A nanobody against a bacterial helix-turn-helix protein

The nanobody covered a mostly helical surface on a helix-turn-helix protein from Gammaproteobacteria, where leucines and a valine lay among arginines and acidic side chains. All structures and binding outcomes described here were computed, and none came from an assay.

Target sequence, possibly a single domain: MKINDPKALSNYIRDKRRTRGLSQARVGDLVGLRQGTVSKFESMPEKMQLDTLFRLLSALELELSVKPKNSNDLKDDSNSVLPDAKWSEDW

Starting nanobody: EVQLVESGGGLVQAGGSLRLSCAASGSTSSIHAMGWYRQAPGKQRVVVASILSDGQTYYSNSVKGRFTISRDNAKNTVYLQMNSLKPEDTAVYYCWLMNRSFRDYWGQGTQVTVSS

Predicted complex (target, then binder):
């Protein structure tokens, strides 16, 4: 899943917390956050510190992956640009 | 299932130290976190410290700088070193464990009493 803004990220994190059956207070207990801090991240993520995000990721066993946009589109060229062109050429 | 066996509680003078131990046994191959909660008389059970499977540790503000959580992965044992103890640290201390399915397990509790 590609996440392009803080609110999409906070919604994903809240959904994972709820799916795992964890309250905001319980998540906070795991990583030294008050329940109010977890609540504020879920409602106003753009105002929260990056440290809070990484604590929440740790609490929920989630990780971030950062890659260039359209990197998977360039991958199609790495393996098949010439072979696919050869297929098309042999008409 | 998981069983937790606590030890190390007792009576100590203010300014003293105690070390709590909690050994986990049973289905321990899938630990997410371990740690300690405490409950003072008439109060809610609150977190004291936690240690995650990757070794990250967290503390409540009331104990930060005085208490240290650590673990022995080979023994699935967590420790709480409690230094500079104060009468307000008097509580029943509960070991807890959360597995990777996010289920909690609790010890029976050990009394820590800090006299002034």
């Amino acid at each position: 899943m590609k996440i392009n803004d803080p609110k999409a990220l906070s919604n994903y994190i809240r959904d994972k917390r709820r799916t795992r059956g964890l309250s905001q207070a319980r998540v906070g207990d795991l990583v030294g956050l008050r329940q109010g801090t977890v609540s504020k991240f879920e409602s106003m993520p753009e105002k929260m510190q990056l440290d809070t995000l990484f604590r929440l990721l740790s609490a929920l066993e989630l990780e971030l992956s950062v890659k260039p946009k359209n990197s998977n589109d360039l991958k199609d060229d790495s393996n098949s640009v010439l072979p696919d062109a050869k297929w098309s050429e042999d008409w | 299932e998981v069983q937790l066996v606590e030890s190390g509680g007792g009576l100590v003078q203010a300014g003293g130290s105690l070390r709590l131990s909690c050994a986990a046994s049973g289905s321990t191959s899938s630990i997410h976190a371990m740690g300690w909660y405490r409950q003072a008389p008439g109060k809610q059970r609150v977190v004291v410290a936690s240690i995650l499977s990757d070794g990250q540790t967290y503390y409540s503000n009331s104990v930060k700088g005085r208490f240290t959580i650590s673990r022995d992965n080979a023994k699935n044992t967590v420790y709480l070193q409690m230094n500079s103890l104060k009468p307000e640290d008097t509580a029943v201390y509960y070991c807890w464990l959360m597995n990777r399915s996010f289920r909690d397990y609790w010890g029976q509790g050990t009394q820590v009493t800090v006299s002034s």

Residues are numbered sequentially along each chain, without an antibody numbering scheme. Each round changed the current lead, initially the starting nanobody, and was compared with it.

Round 1. L52K, Y58S, W96I and R100N gave a large predicted loss. No reliable pose emerged, so any explanation rests on the old contacts. Binder Leu52 and Tyr58 in CDR2 had rested against target Ser58, Val31 and Arg55. In CDR3, Trp96 had covered target Leu30, and Arg100 had formed a salt bridge with target Glu61. Removing two aromatic rings and that charge pair probably cost too much.

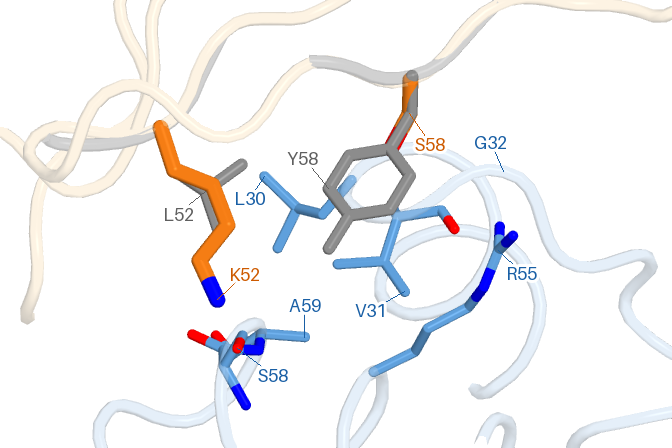
Y58S and L52K overlaid on the earlier pose near target Val31, Arg55 and Ser58, with old side chains gray, new ones orange and target residues blue. Only one of the repeated predictions is pictured each time, with dashes for its possible hydrogen bonds; the text follows the consensus of the predictions, so the two can differ.

Round 2. H32F, A33I, L52V and F102L were far inferior by the score, and the model could not place the nanobody with confidence. Binder His32 in CDR1 had hydrogen-bonded to target Glu61 and the Ala59 backbone, which a phenylalanine side chain cannot do. Leucine also offered less surface where CDR3's Phe102 had met target Arg20, Leu22 and Leu60.

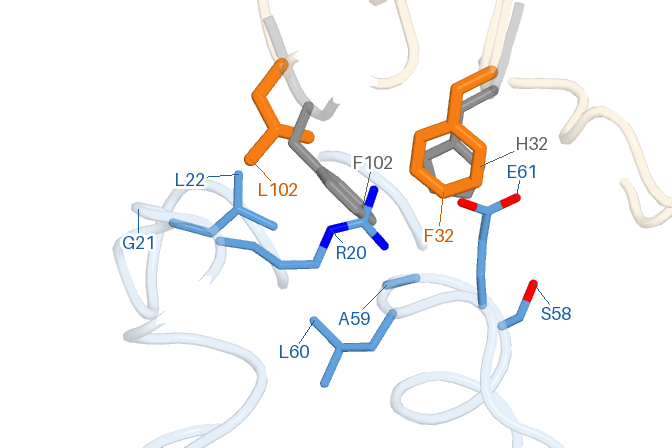
H32F and F102L near target Arg20, Leu22, Ala59 and Glu61.

Round 3. A33L with F102Y made binding much less likely, by the model, and left the pose uncertain. Binder Ala33 had only grazed target Leu30, but that need not mean there was room for leucine. Alternatively, tyrosine's hydroxyl may have sat poorly near the target's leucines.

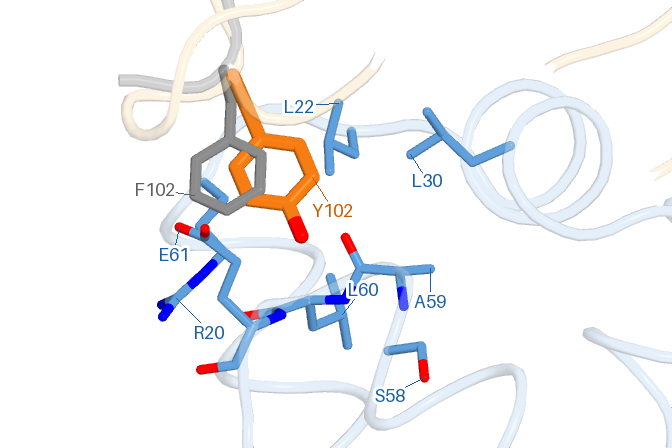
F102Y overlaid on the earlier pose near target Arg20, Leu22 and Leu60.

Round 4. S50E, Y58W, F102L and D104Q were predicted to destabilize the complex greatly. No dependable structure resulted. Binder Ser50 in CDR2 had hydrogen-bonded to the backbone of target Leu30, a spot perhaps too tight for glutamate. Glutamine also lacked the charge that had paired CDR3's Asp104 with target Arg26.

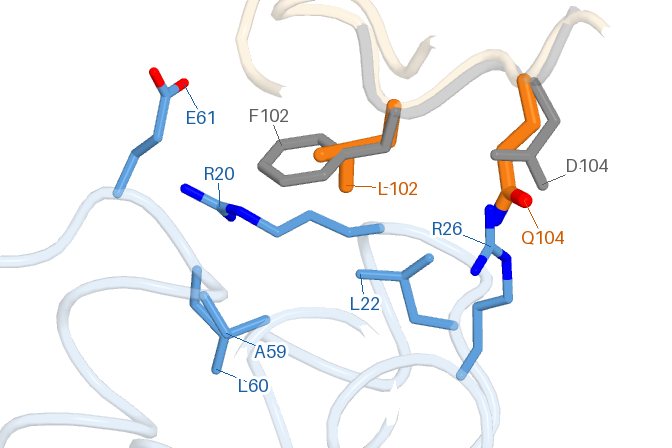
F102L and D104Q overlaid on the earlier pose near target Leu22, Arg26 and Leu60.

Round 5. With S50R and F102E, the nanobody was predicted to bind far more weakly. Its placement was unresolved, but both changes introduced charge, one in place of a small backbone-bonding serine and one in place of a ring against target Leu22 and Leu60. Burying either charge would probably be costly.

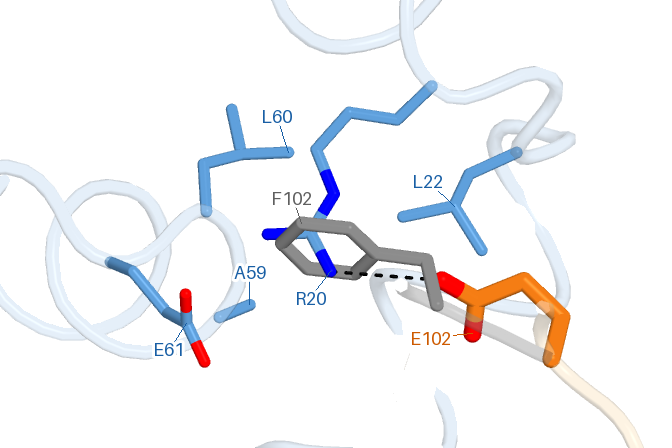
F102E near target Arg20, Leu22 and Leu60.

Round 6. L52F and Y58F left the score about level, and the current lead was kept. Binder Phe52 reached beyond target Ser58 to Leu30, Val31 and Ala59. Binder Phe58 still lay against target Val31 and Arg55, suggesting that the tyrosine hydroxyl was dispensable. Meanwhile, binder His32 lost its hydrogen bond to target Glu61, which may have offset the broader packing.

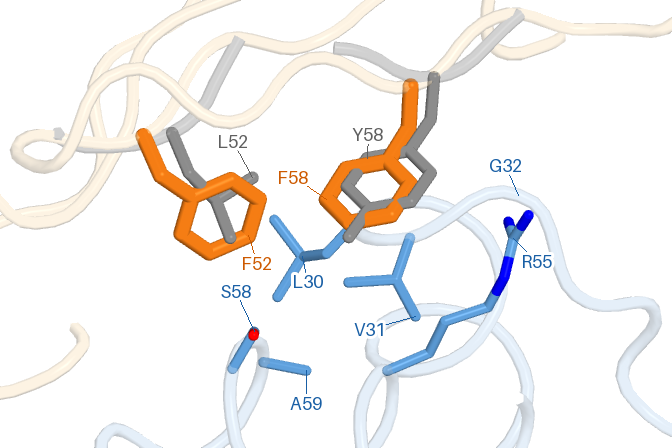
Y58F and L52F near target Leu30, Val31, Arg55 and Ser58.

Round 7. S50D and D104N produced a predicted loss. The nanobody adopted a different pose, in which its Asp50 took over the salt bridge with target Arg26. Binder Asn104 instead hydrogen-bonded to the backbone of target Ser58 and touched Glu61. Moving the negative charge may have favored this poorer arrangement.

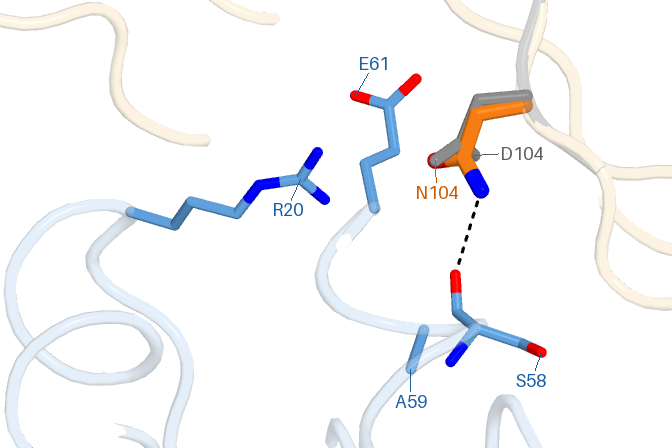
D104N near target Ser58 and Glu61, with the old binder overlaid on the new pose.

Round 8. Y58F together with M98Y was far inferior by the score and yielded no trustworthy pose. Y58F had been tolerated in round 6, albeit alongside L52F, so suspicion fell on M98Y. Binder Met98 in CDR3 had fitted against target Arg26 and Leu30, where a rigid ring may have been too bulky.

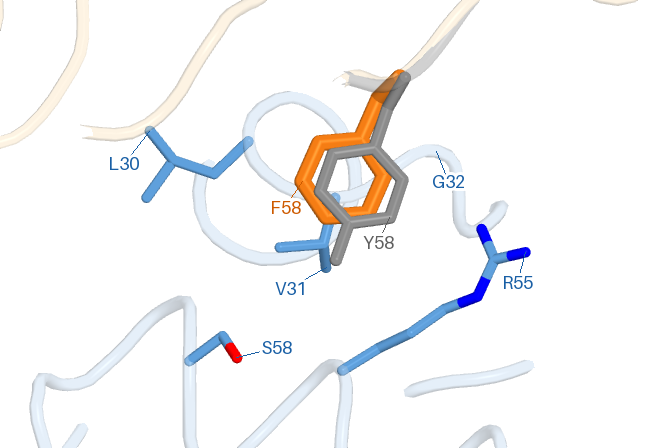
Y58F overlaid on the earlier pose near target Val31 and Arg55.

Round 9. S50H, L52F, Y58E and F102W brought a large predicted loss. With no firm pose, the four could not be separated. Histidine may have crowded the target backbone at Leu30, while glutamate removed the ring that had covered target Val31 and Arg55.

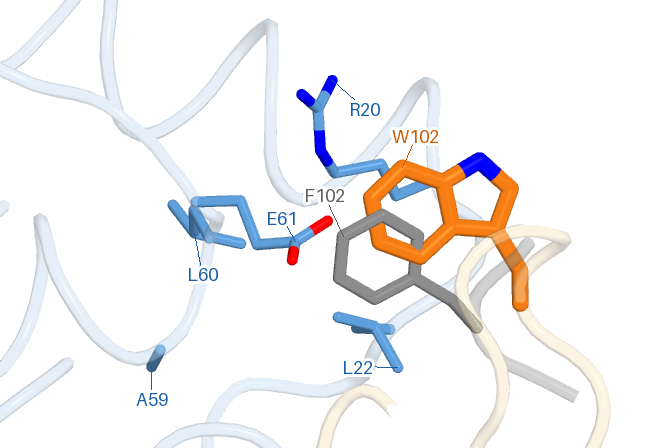
F102W overlaid on the earlier pose near target Arg20, Leu22 and Leu60.

Round 10. After S50Y, L52H, Y58K and R100N, the nanobody was much less likely to bind, by the model. It had no convincing placement. Lysine could have been repelled by target Arg55, tyrosine was much bulkier than binder Ser50, and asparagine could not form a salt bridge with target Glu61.

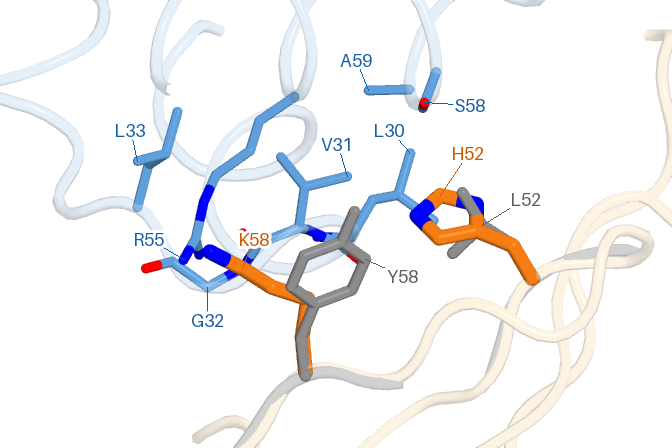
Y58K and L52H overlaid on the earlier pose near target Val31, Arg55 and Ser58.

Round 11. R100I and F102Y were predicted to weaken binding sharply. The pose was again uncertain. Isoleucine offered target Glu61 no charge partner, but F102Y had also appeared in round 3's loss, so either change could have been responsible.

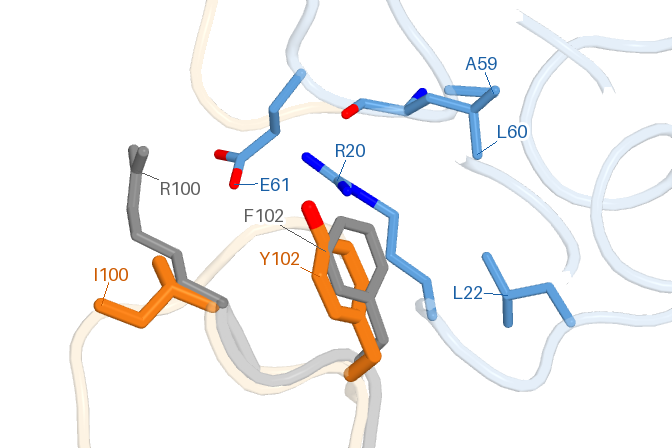
F102Y and R100I overlaid on the earlier pose near target Leu22, Leu60 and Glu61.

Round 12. A33S and S50R were predicted to destabilize the complex severely, and no clear binding mode emerged. Serine was a modest step from binder Ala33. Arginine, also present in round 5, seemed the likelier cause, being long and charged for a position so close to the target's Leu30 backbone.

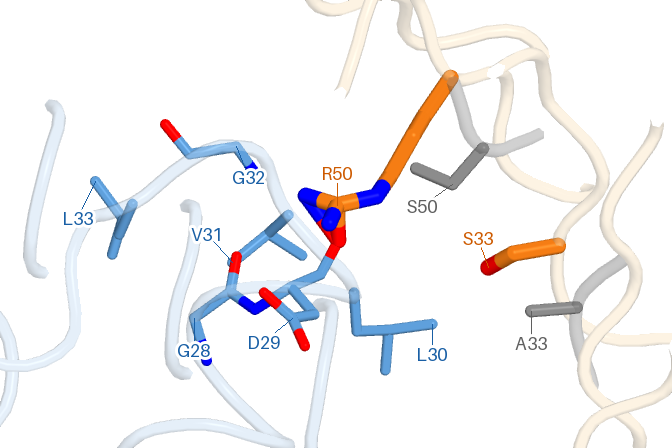
S50R and A33S near target Asp29, Leu30 and Val31.

Round 13. S50T and W96Y were superior by the score, and this design became the current lead. Binder Thr50 hydrogen-bonded to the backbone of target Asp29 in place of Leu30, and now packed against Leu30. Threonine kept a short hydroxyl-bearing side chain while adding a methyl group, which plausibly suited this spot. Binder Tyr96 touched target Arg26 as well as Leu30, and framework Tyr37 gained packing against Arg26. Neither change was tested alone.

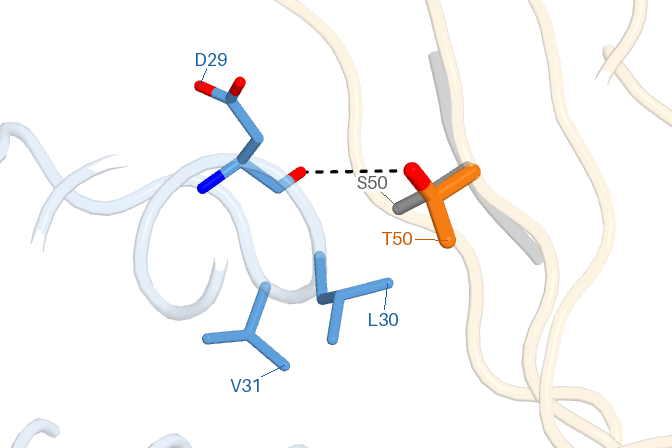
S50T near target Asp29, Leu30 and Val31.

Round 14. T57A, M98L, N99T and F102W gave a predicted gain and were carried into the current lead. Binder Leu98 kept contact with target Leu30 and traded Arg26 for Leu22, a good nonpolar match. Trp102 met target Arg20, Leu22, Leu60 and Glu61, as phenylalanine had in the preceding design, but with a broader ring. Its presence in round 9's loss may therefore have reflected its companions. Binder positions 57 and 99 made no lasting target contact before or after. Thr50 added a hydrogen bond to the target's Leu30 backbone, while Tyr37 lost its packing on Arg26 and Tyr96 its packing on Leu30. The credit could not be divided.

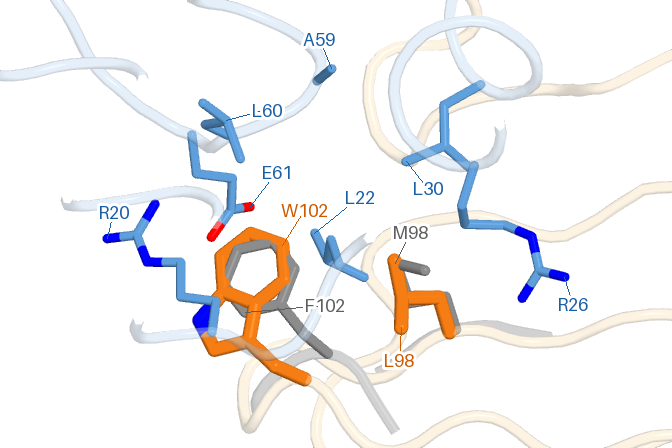
F102W and M98L near target Arg20, Leu22, Leu30 and Leu60.

Round 15. A33Y, T50I, S53R and Y58L were far inferior by the score, without a reliable pose. Isoleucine lacked the hydroxyl of binder Thr50, which had bonded to the target backbone, and leucine removed the ring lying over target Val31, Gly32 and Arg55. Binder Ala33 and Ser53, previously in only faint contact, also became much bulkier.

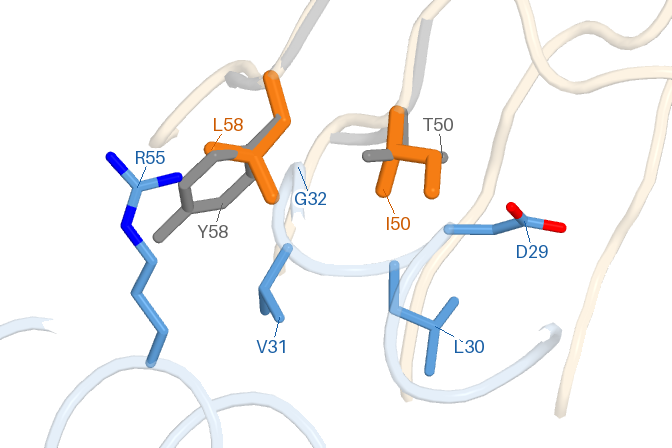
Y58L and T50I overlaid on the earlier pose near target Asp29, Leu30, Val31 and Arg55.

Round 16. L52M, Y58I, W102F and D104R led to a large predicted loss, with the pose undetermined. Replacing binder Asp104 with arginine probably turned attraction to target Arg26 into repulsion. Binder position 58 lost its ring as well, whereas phenylalanine at 102 had served in earlier leads.

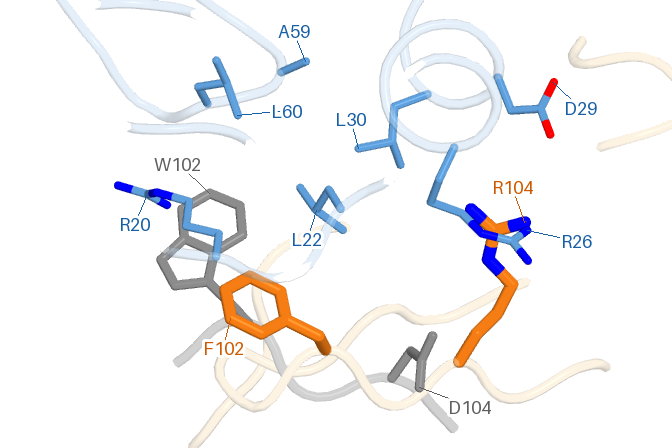
W102F and D104R near target Arg20, Leu22, Arg26 and Leu60.

The best design was that of round 14, carrying S50T, T57A, W96Y, M98L, N99T and F102W. It was predicted to bind far more tightly than the start, with a confidently modelled interface.

Final nanobody: EVQLVESGGGLVQAGGSLRLSCAASGSTSSIHAMGWYRQAPGKQRVVVATILSDGQAYYSNSVKGRFTISRDNAKNTVYLQMNSLKPEDTAVYYCYLLTRSWRDYWGQGTQVTVSS

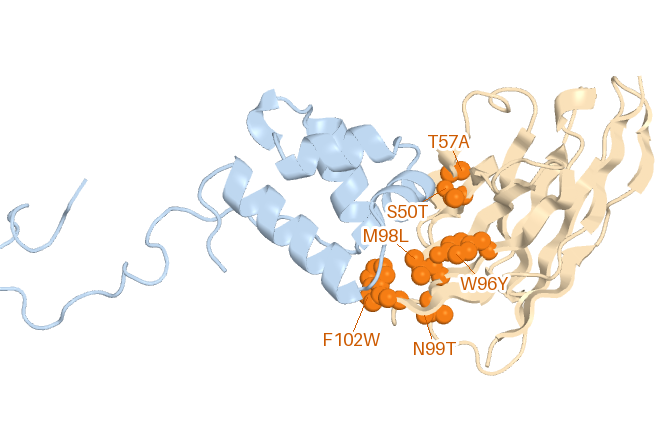
The final complex, with the target pale blue, the binder pale orange and side chains that differ from the start as orange spheres.

The predictions favored nonpolar cover for the target's leucines, framed by polar contacts. At binder position 50, they preferred a small hydroxyl side chain, with threonine bonding to the target's Asp29 and Leu30 backbone. They favored leucine at 98 against target Leu22 and Leu30, tryptophan or phenylalanine at 102 over Arg20, Leu22 and Leu60, and tyrosine or phenylalanine at 58 over Val31 and Arg55. Binder position 52 accepted leucine or phenylalanine beside target Ser58.

Around this core, the model favored keeping binder Arg100 opposite target Glu61, and binder His32 bonded to the target's Ala59 backbone. Target Arg26 was met by a salt bridge from binder Asp104, hydrogen bonds from Tyr37 and Tyr96, and packing from Trp106. The predictions argued against bulk or charge at binder position 50, enlarging Ala33, placing tyrosine at 98 or 102, removing the ring at 58, and breaking either salt bridge. Because changes always came in groups, each of these preferences remains an inference.